# Fitting a nanobody to a HigA antitoxin

How does a binder cover oily side chains that sit among charged groups and exposed backbone? Burying the oily parts is generally rewarding, but polar atoms that lose contact with water need new partners. This is the problem posed by a site on a HigA family addiction module antitoxin from an unclassified Terasakiella.

Target sequence: MTQDIIRREDLHKIDFSDICDGGTLVPVHPGEIILEDFLKPLDMTPYRLAKELHVPVNRMTAIVNGERAVTVDTGMRLSKFFGTTVEFWLRLQNAYDMSVTKVDLSKITPCNETAIQ

Starting nanobody: QVQLQESGGGLVQAGESLRLSCAASGGTSRINLMGWFRQAPGKEREFVASIFRSGVADYAMDFVKGRFTISRDNSKNTLYLQMNSLKPEDTAVYYCAAARAALNILSEEGYNYWGQGTQVTVSS

All structures and changes in binding here are predictions, not measurements. Residues are numbered sequentially along each chain, without an antibody numbering scheme. Each variant is built on the best design so far and compared with it.

## CDR2 and the target's aromatic patch

Q: Binder Ser54 grazes target Ile19, Ile33 and Asp37, while binder Asp58 hydrogen-bonds to target Thr85 and packs against it and Phe88. What does S54A+D58Y do?

A: Predicted affinity decreases sharply, and no reliable binding pose emerges. A bulky tyrosine probably cannot reproduce the bonds that aspartate makes to the threonine's side chain and backbone.

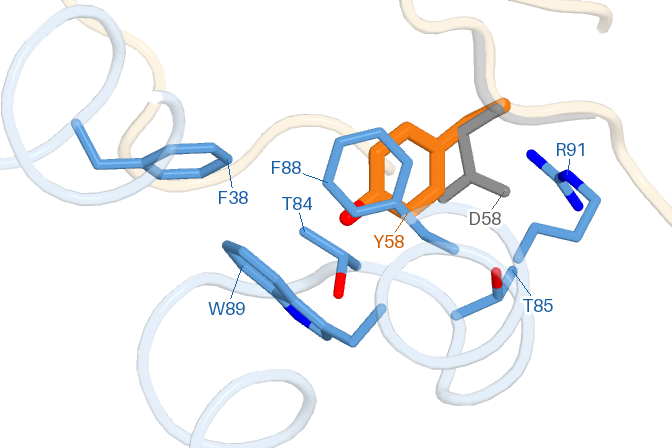
D58Y overlaid on the earlier pose near target Thr85 and Phe88, with the old side chain gray, the new one orange and target residues blue. The close-ups each come from a single predicted structure, whose polar contacts are dashed; the discussion ignores those that don't recur across predictions.

Q: Binder Gly55 and Tyr59 only brush target Leu25 and Thr85, respectively. How does G55S+Y59W fare?

A: The predicted effect is negative. The binder's placement becomes uncertain, and such faint original contacts do not explain why.

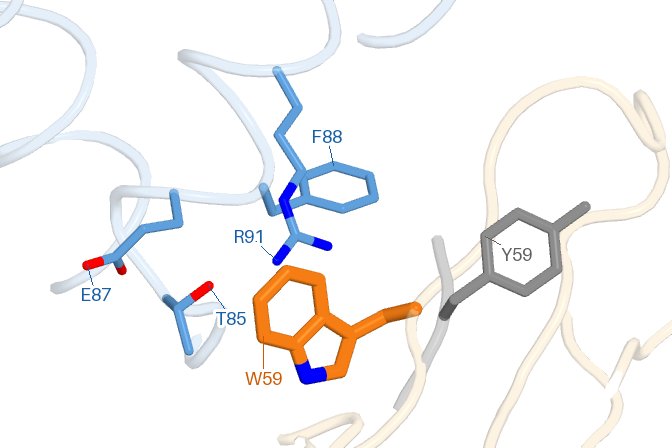
Y59W near target Thr85, Glu87 and Arg91.

Q: Binder Phe52 rests against target Asp37, Phe38 and Phe88. What if it changes along with Ser54 and Asp58, in F52H+S54Y+D58H?

A: The calculation strongly disfavors this variant and settles on no convincing complex. Likely costs are a more polar ring against the target's phenylalanines and the loss of aspartate's hydrogen bonds.

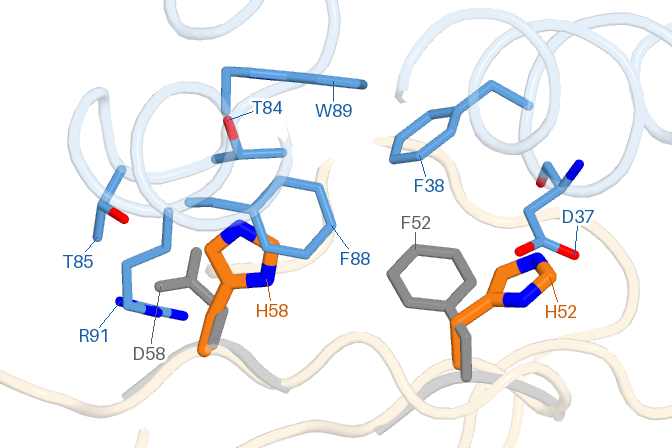
D58H and F52H overlaid on the earlier pose near target Phe38, Thr85 and Phe88.

Q: Binder Leu103, in CDR3, lies against target Phe82, whereas binder Ser54 makes little contact. What follows from S54Y+L103E?

A: The predicted effect is large and negative, with no dependable pose. Burying a charge against phenylalanine is plausibly costly, though the tyrosine may contribute.

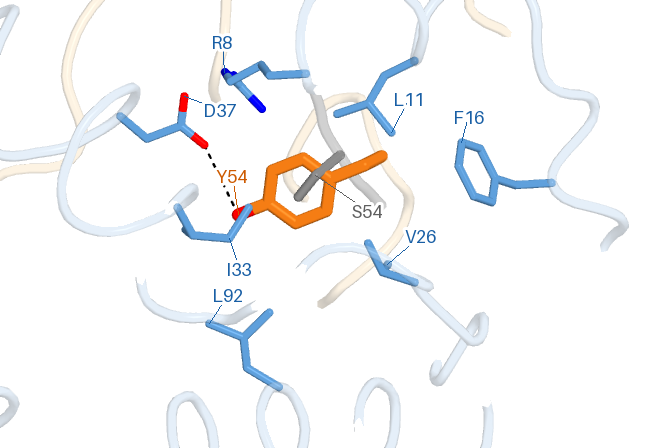
S54Y near target Ile33, Asp37 and Leu92.

Q: Binder Ala102 touches target Phe38, and binder Asp58 holds target Thr85. What happens with D58F+A102F?

A: Predicted affinity decreases steeply, leaving the complex unresolved. Phenylalanine cannot supply aspartate's hydrogen bonds, and it may be too large for position 102.

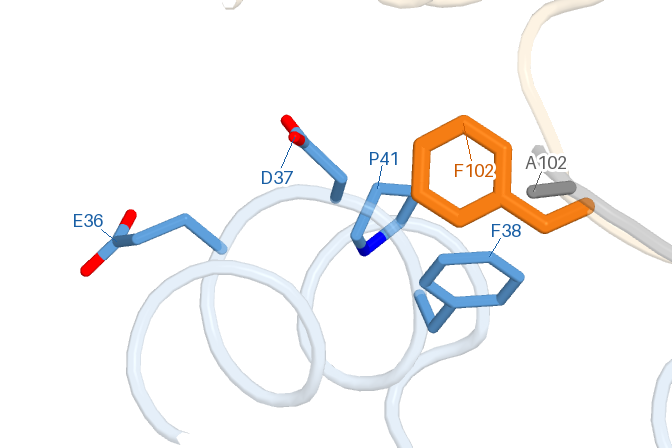
A102F overlaid on the earlier pose near target Asp37, Phe38 and Pro41.

## CDR2 and CDR3 across the helices and loop

Q: Binder Val56 contacts target Phe88 and Leu92. Binder Asn104 and Leu106 pair backbones with target Phe82 and Gly83, and the leucine lies along target Gly83 to Thr85. What does V56A+N104G+L106M do?

A: Predicted affinity increases, and all three mutations are carried forward. Ala56 meets target Ile33 and Phe88, Met106 covers target Gly83 and Thr84, and binder Leu103 moves from target Phe82 to Leu42. Both backbone bonds survive the change of side chains. The smaller residues may let the loops settle more comfortably, but no single mutation can be credited.

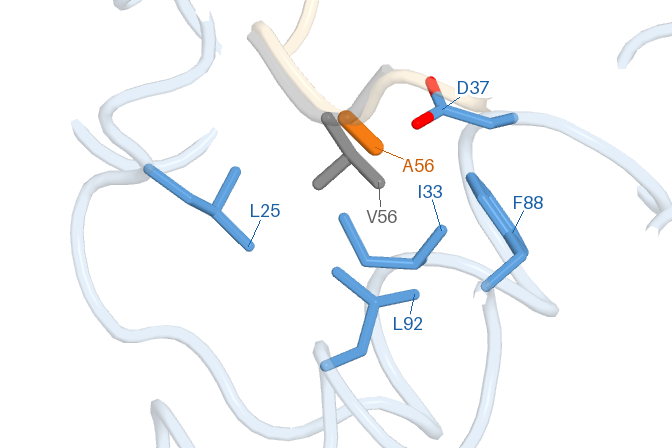
V56A near target Ile33, Phe88 and Leu92.

Q: Next to that new alanine, binder Ala57 bonds through its backbone to target Arg91, with which binder Asp58 now also forms a salt bridge. How does A56I+A57I+D58L fare?

A: It is heavily disfavored by the calculation, and no credible pose remains. Leucine resembles aspartate in shape but lacks its charge and hydrogen bonding, which probably matters here. The isoleucines could also crowd the site.

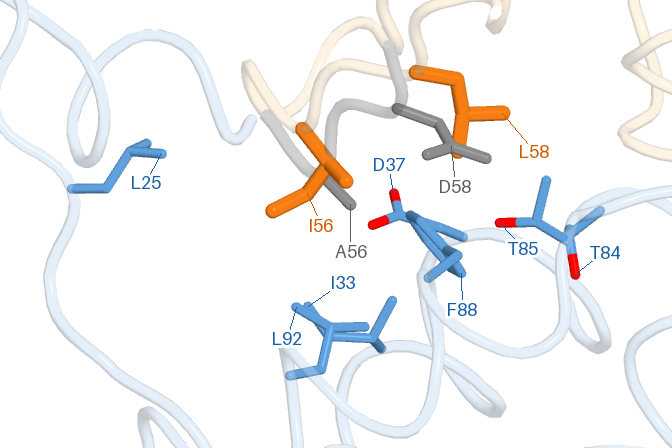
A56I and D58L near target Ile33, Thr85 and Phe88.

Q: Binder Ala101 touches target Pro41 and Leu42. Binder Ile105 contacts target Thr84 and now pairs backbones with target Phe82. What comes of A101K+I105N?

A: The predicted effect is positive, making this the best design so far. In a shifted pose, Lys101 keeps target Leu42, Asn105 keeps target Thr84 without the backbone bond, and binder Met106 gains target Thr85. These exchanges do not clearly explain the gain.

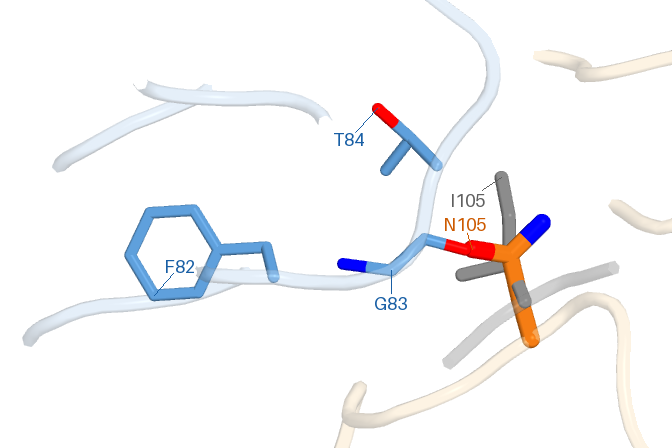
I105N near target Phe82, Gly83 and Thr84.

Q: Binder Ile51 has no stable target contact, while Ser54 now hydrogen-bonds to target Asp37. What about I51R+S54H?

A: Predicted affinity decreases. Arg51 merely skims target Ile19 and Asp21, while His54 keeps the hydrogen bond and lies against target Glu36 and Asp37. As the pose moves, binder Leu103 regains target Phe82, but binder Asn32 loses its bond to the target's Asp37 backbone and binder Ala56 leaves target Ile33. Accommodating histidine may cost more than it adds.

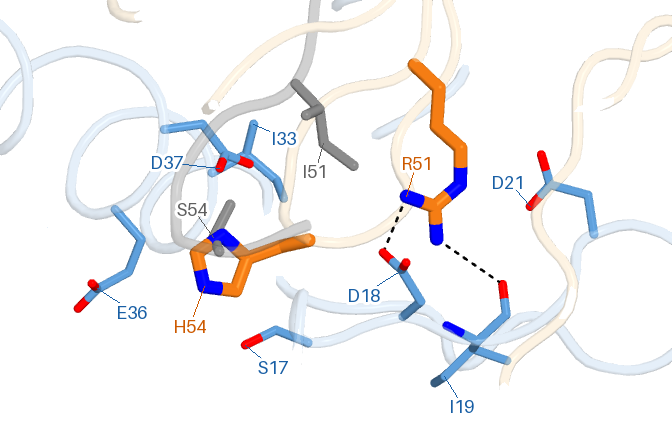
S54H and I51R near target Ile19, Asp21, Glu36 and Asp37.

Q: Binder Ser54 bonds to target Asp37, Tyr59 grazes target Thr85 and Arg91, and Ala102 meets target Phe38. What does S54G+Y59A+A102N do?

A: The calculation disfavors it. With the pose shifted, Asn102 keeps target Phe38 and bonds to the target's Phe82 backbone, Met106 gains target Gly83, and Ala59 stays peripheral. Losing serine's hydrogen bond, or burying a polar amide, may outweigh the additions.

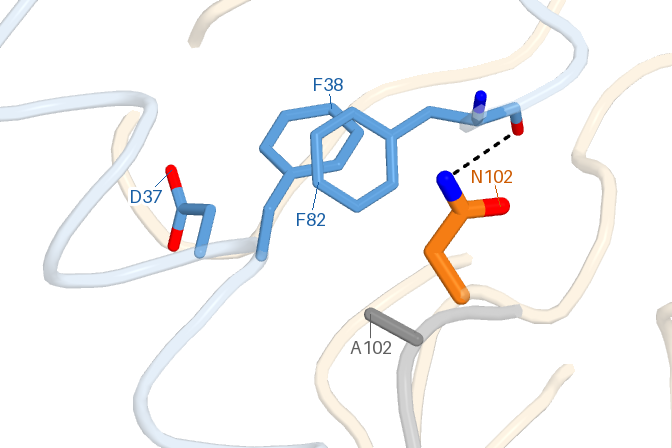
A102N near target Asp37, Phe38 and Phe82.

Q: Binder Asn32 bonds to the target's Asp37 backbone, Asp58 engages target Thr85, Phe88 and Arg91, and binder Tyr59 sits at the margin. How does N32D+D58G+Y59F fare?

A: The predicted effect is strongly negative, and the binder cannot be placed reliably. Removing the carboxylate at 58 is a likely cause, and adding one near target Asp37 may compound it.

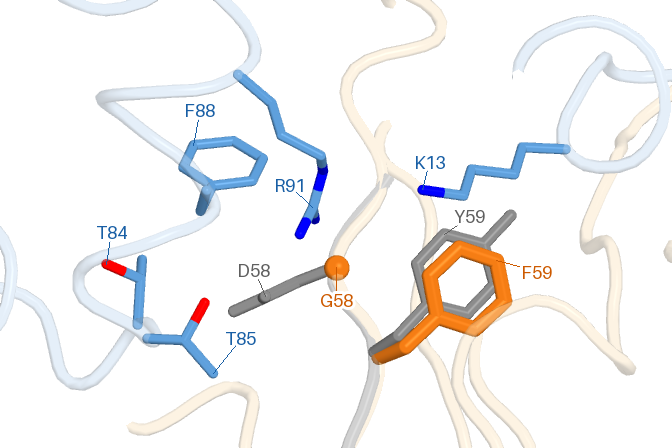
D58G and Y59F overlaid on the earlier pose near target Thr85, Phe88 and Arg91.

Q: Binder Ala56 contacts target Ile33 and Phe88, and binder Ala102 contacts target Phe38. What follows from A56G+A102L?

A: Predicted affinity decreases greatly, with no trustworthy pose. Glycine may leave a gap where leucine overfills a separate space, but their effects cannot be told apart.

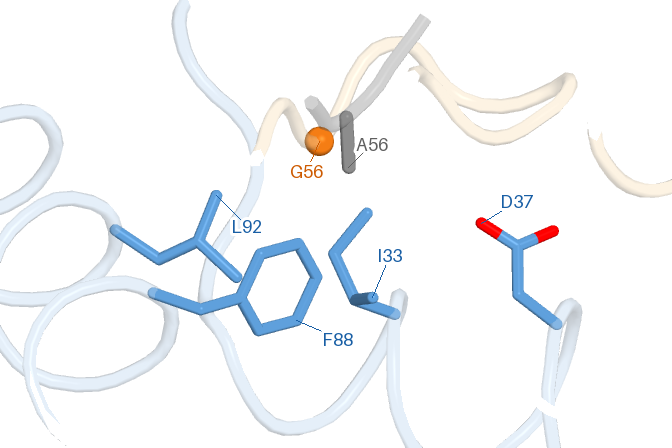
A56G near target Ile33, Phe88 and Leu92.

## Around target Asp37, Phe38 and Phe82

Q: Binder Phe52 lies against target Asp37, Phe38 and Phe88, and binder Asn105 against target Thr84. What happens with F52L+N105V?

A: The calculation favors this pair, and both are kept. The pose adjusts, with Leu52 retaining the same partners. Val105 still touches target Thr84 and pairs backbones with target Phe82 and Gly83. Binder Met106 regains its backbone bond and packing with target Gly83, and binder Leu103 returns to target Phe82. Closer pairing along this target loop plausibly explains the gain.

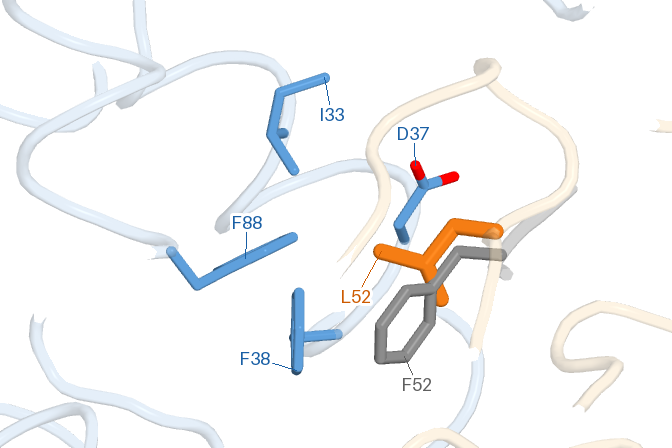
F52L near target Asp37, Phe38 and Phe88.

Q: Binder Val105 lines that loop, while Ala57 now only brushes target Phe88 and Arg91. What does A57G+V105G do?

A: The predicted effect is negative. Gly57 gains a backbone bond to target Arg91, but Gly105 loses its backbone bonds and the contact with target Thr84. Isoleucine, asparagine and valine all make that contact, suggesting that a side chain helps steady this segment.

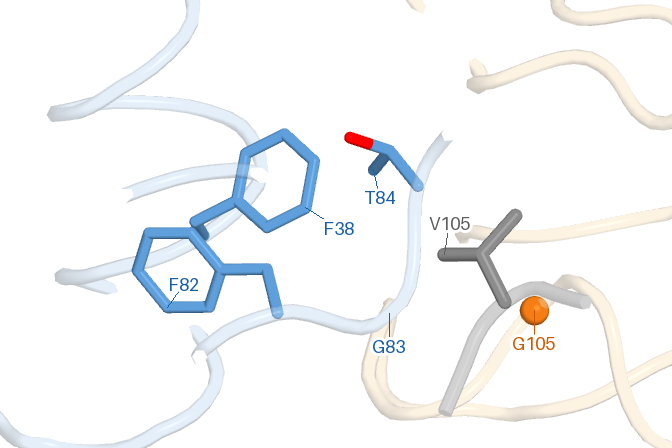
V105G near target Phe82, Gly83 and Thr84.

Q: Binder Asn32 bonds to the target's Asp37 backbone, and binder Arg100 scarcely reaches target Pro41. How does N32E+R100Y fare?

A: Predicted affinity increases, and the variant becomes the best design so far. Glu32 trades the bond for packing against target Asp37 and Pro41, binder Ser54 adds a backbone bond to target Asp37, and binder Tyr100 stays marginal. The new contacts may offset having two negative charges close together, though neither mutation is tested alone.

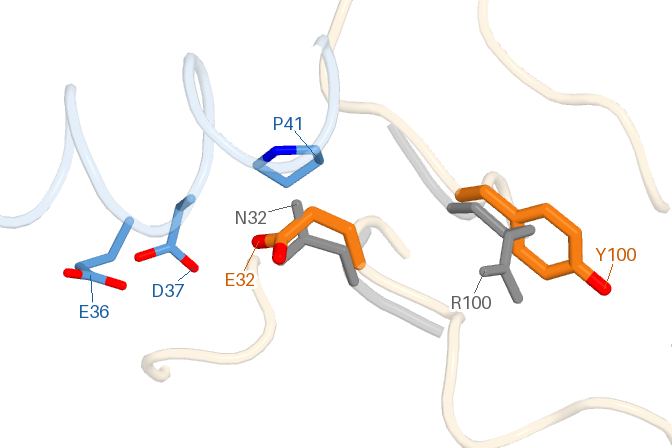
N32E and R100Y near target Glu36, Asp37 and Pro41.

Q: Binder Ala57 grazes target Phe88 and Arg91, and binder Lys101 rests on target Leu42. What comes of A57S+K101G?

A: Predicted affinity is essentially unchanged, so neither mutation is adopted. Ser57 makes a backbone bond to target Arg91, while Gly101 only skims target Pro41 and Leu42. The gain and loss may cancel, or both may be minor.

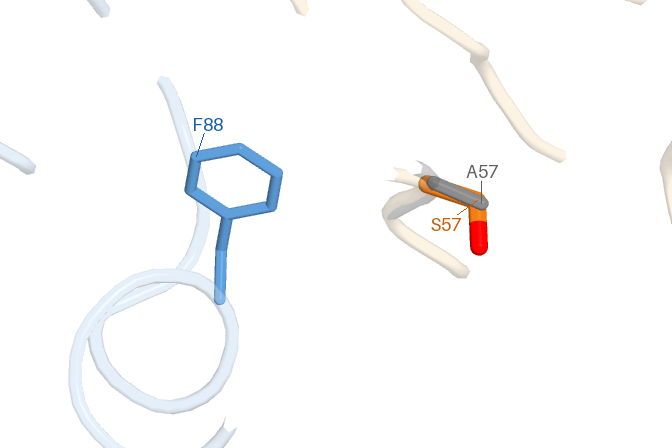
A57S near target Phe88.

Q: Binder Glu32 contacts target Asp37 and Pro41, and binder Leu52 contacts target Asp37, Phe38 and Phe88. What about E32D+L52H?

A: The predicted effect is large and negative, without a well-defined complex. Histidine probably suits the aromatic patch poorly, and the shorter acid may have less freedom to turn away from target Asp37.

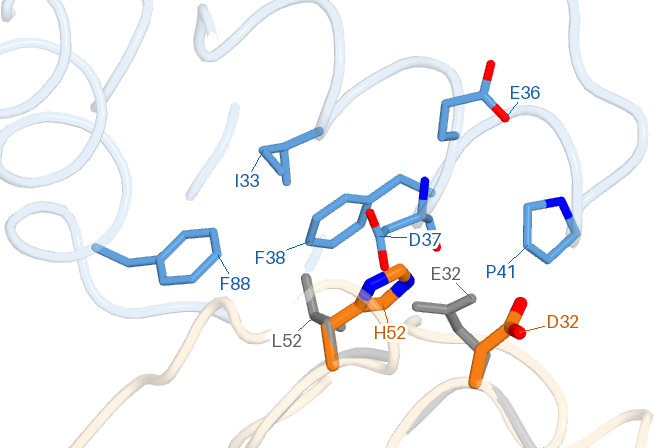
L52H and E32D overlaid on the earlier pose near target Asp37, Phe38 and Phe88.

Q: Binder Leu103 packs against target Phe82, and binder Gly104 bonds to its backbone. What does L103Y+G104R do?

A: It is strongly disfavored by the calculation, which finds no secure pose. Two larger, more polar side chains may obstruct the close approach that backbone pairing requires.

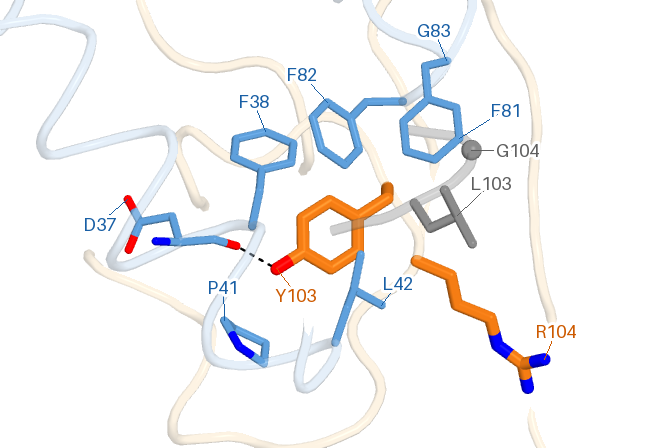
L103Y and G104R near target Leu42, Phe81 and Phe82.

## The interface as a whole

The best design overall carries N32E+F52L+V56A+R100Y+A101K+N104G+I105V+L106M. Its predicted affinity is far above that of the starting nanobody, and its interface is modelled with confidence.

Final sequence: QVQLQESGGGLVQAGESLRLSCAASGGTSRIELMGWFRQAPGKEREFVASILRSGAADYAMDFVKGRFTISRDNSKNTLYLQMNSLKPEDTAVYYCAAAYKALGVMSEEGYNYWGQGTQVTVSS

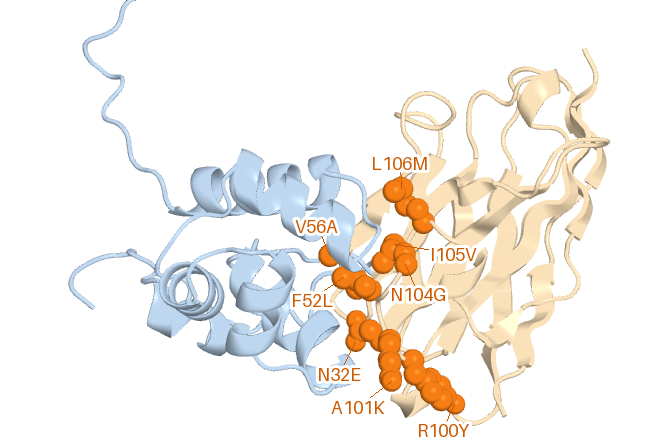
The final complex, with the target pale blue, the binder pale orange and side chains that differ from the start as orange spheres.

Because mutations always come in groups, preferences at single positions are inferences. In CDR2, the predictions favor Asp58 as a polar anchor for target Thr85 and Arg91, and Ser54 as a compact hydrogen-bond donor to target Asp37. Over target Phe38 and Phe88, they favor a hydrophobic residue such as leucine at binder position 52, with small alanines at 56 and 102.

In CDR3, they favor binder Leu103 against target Phe82, followed by a backbone that pairs with target Phe82 and Gly83. Binder Gly104, Val105 and Met106 provide it, with the last two also covering target Thr84. At the rim, glutamate is accommodated at binder position 32 despite the nearby negative charge.

The predictions disfavor variants that replace binder Asp58, put histidine at 52 or aspartate at 32, enlarge 102, bring charge or polar bulk to 103 and 104, or strip the side chain from 105.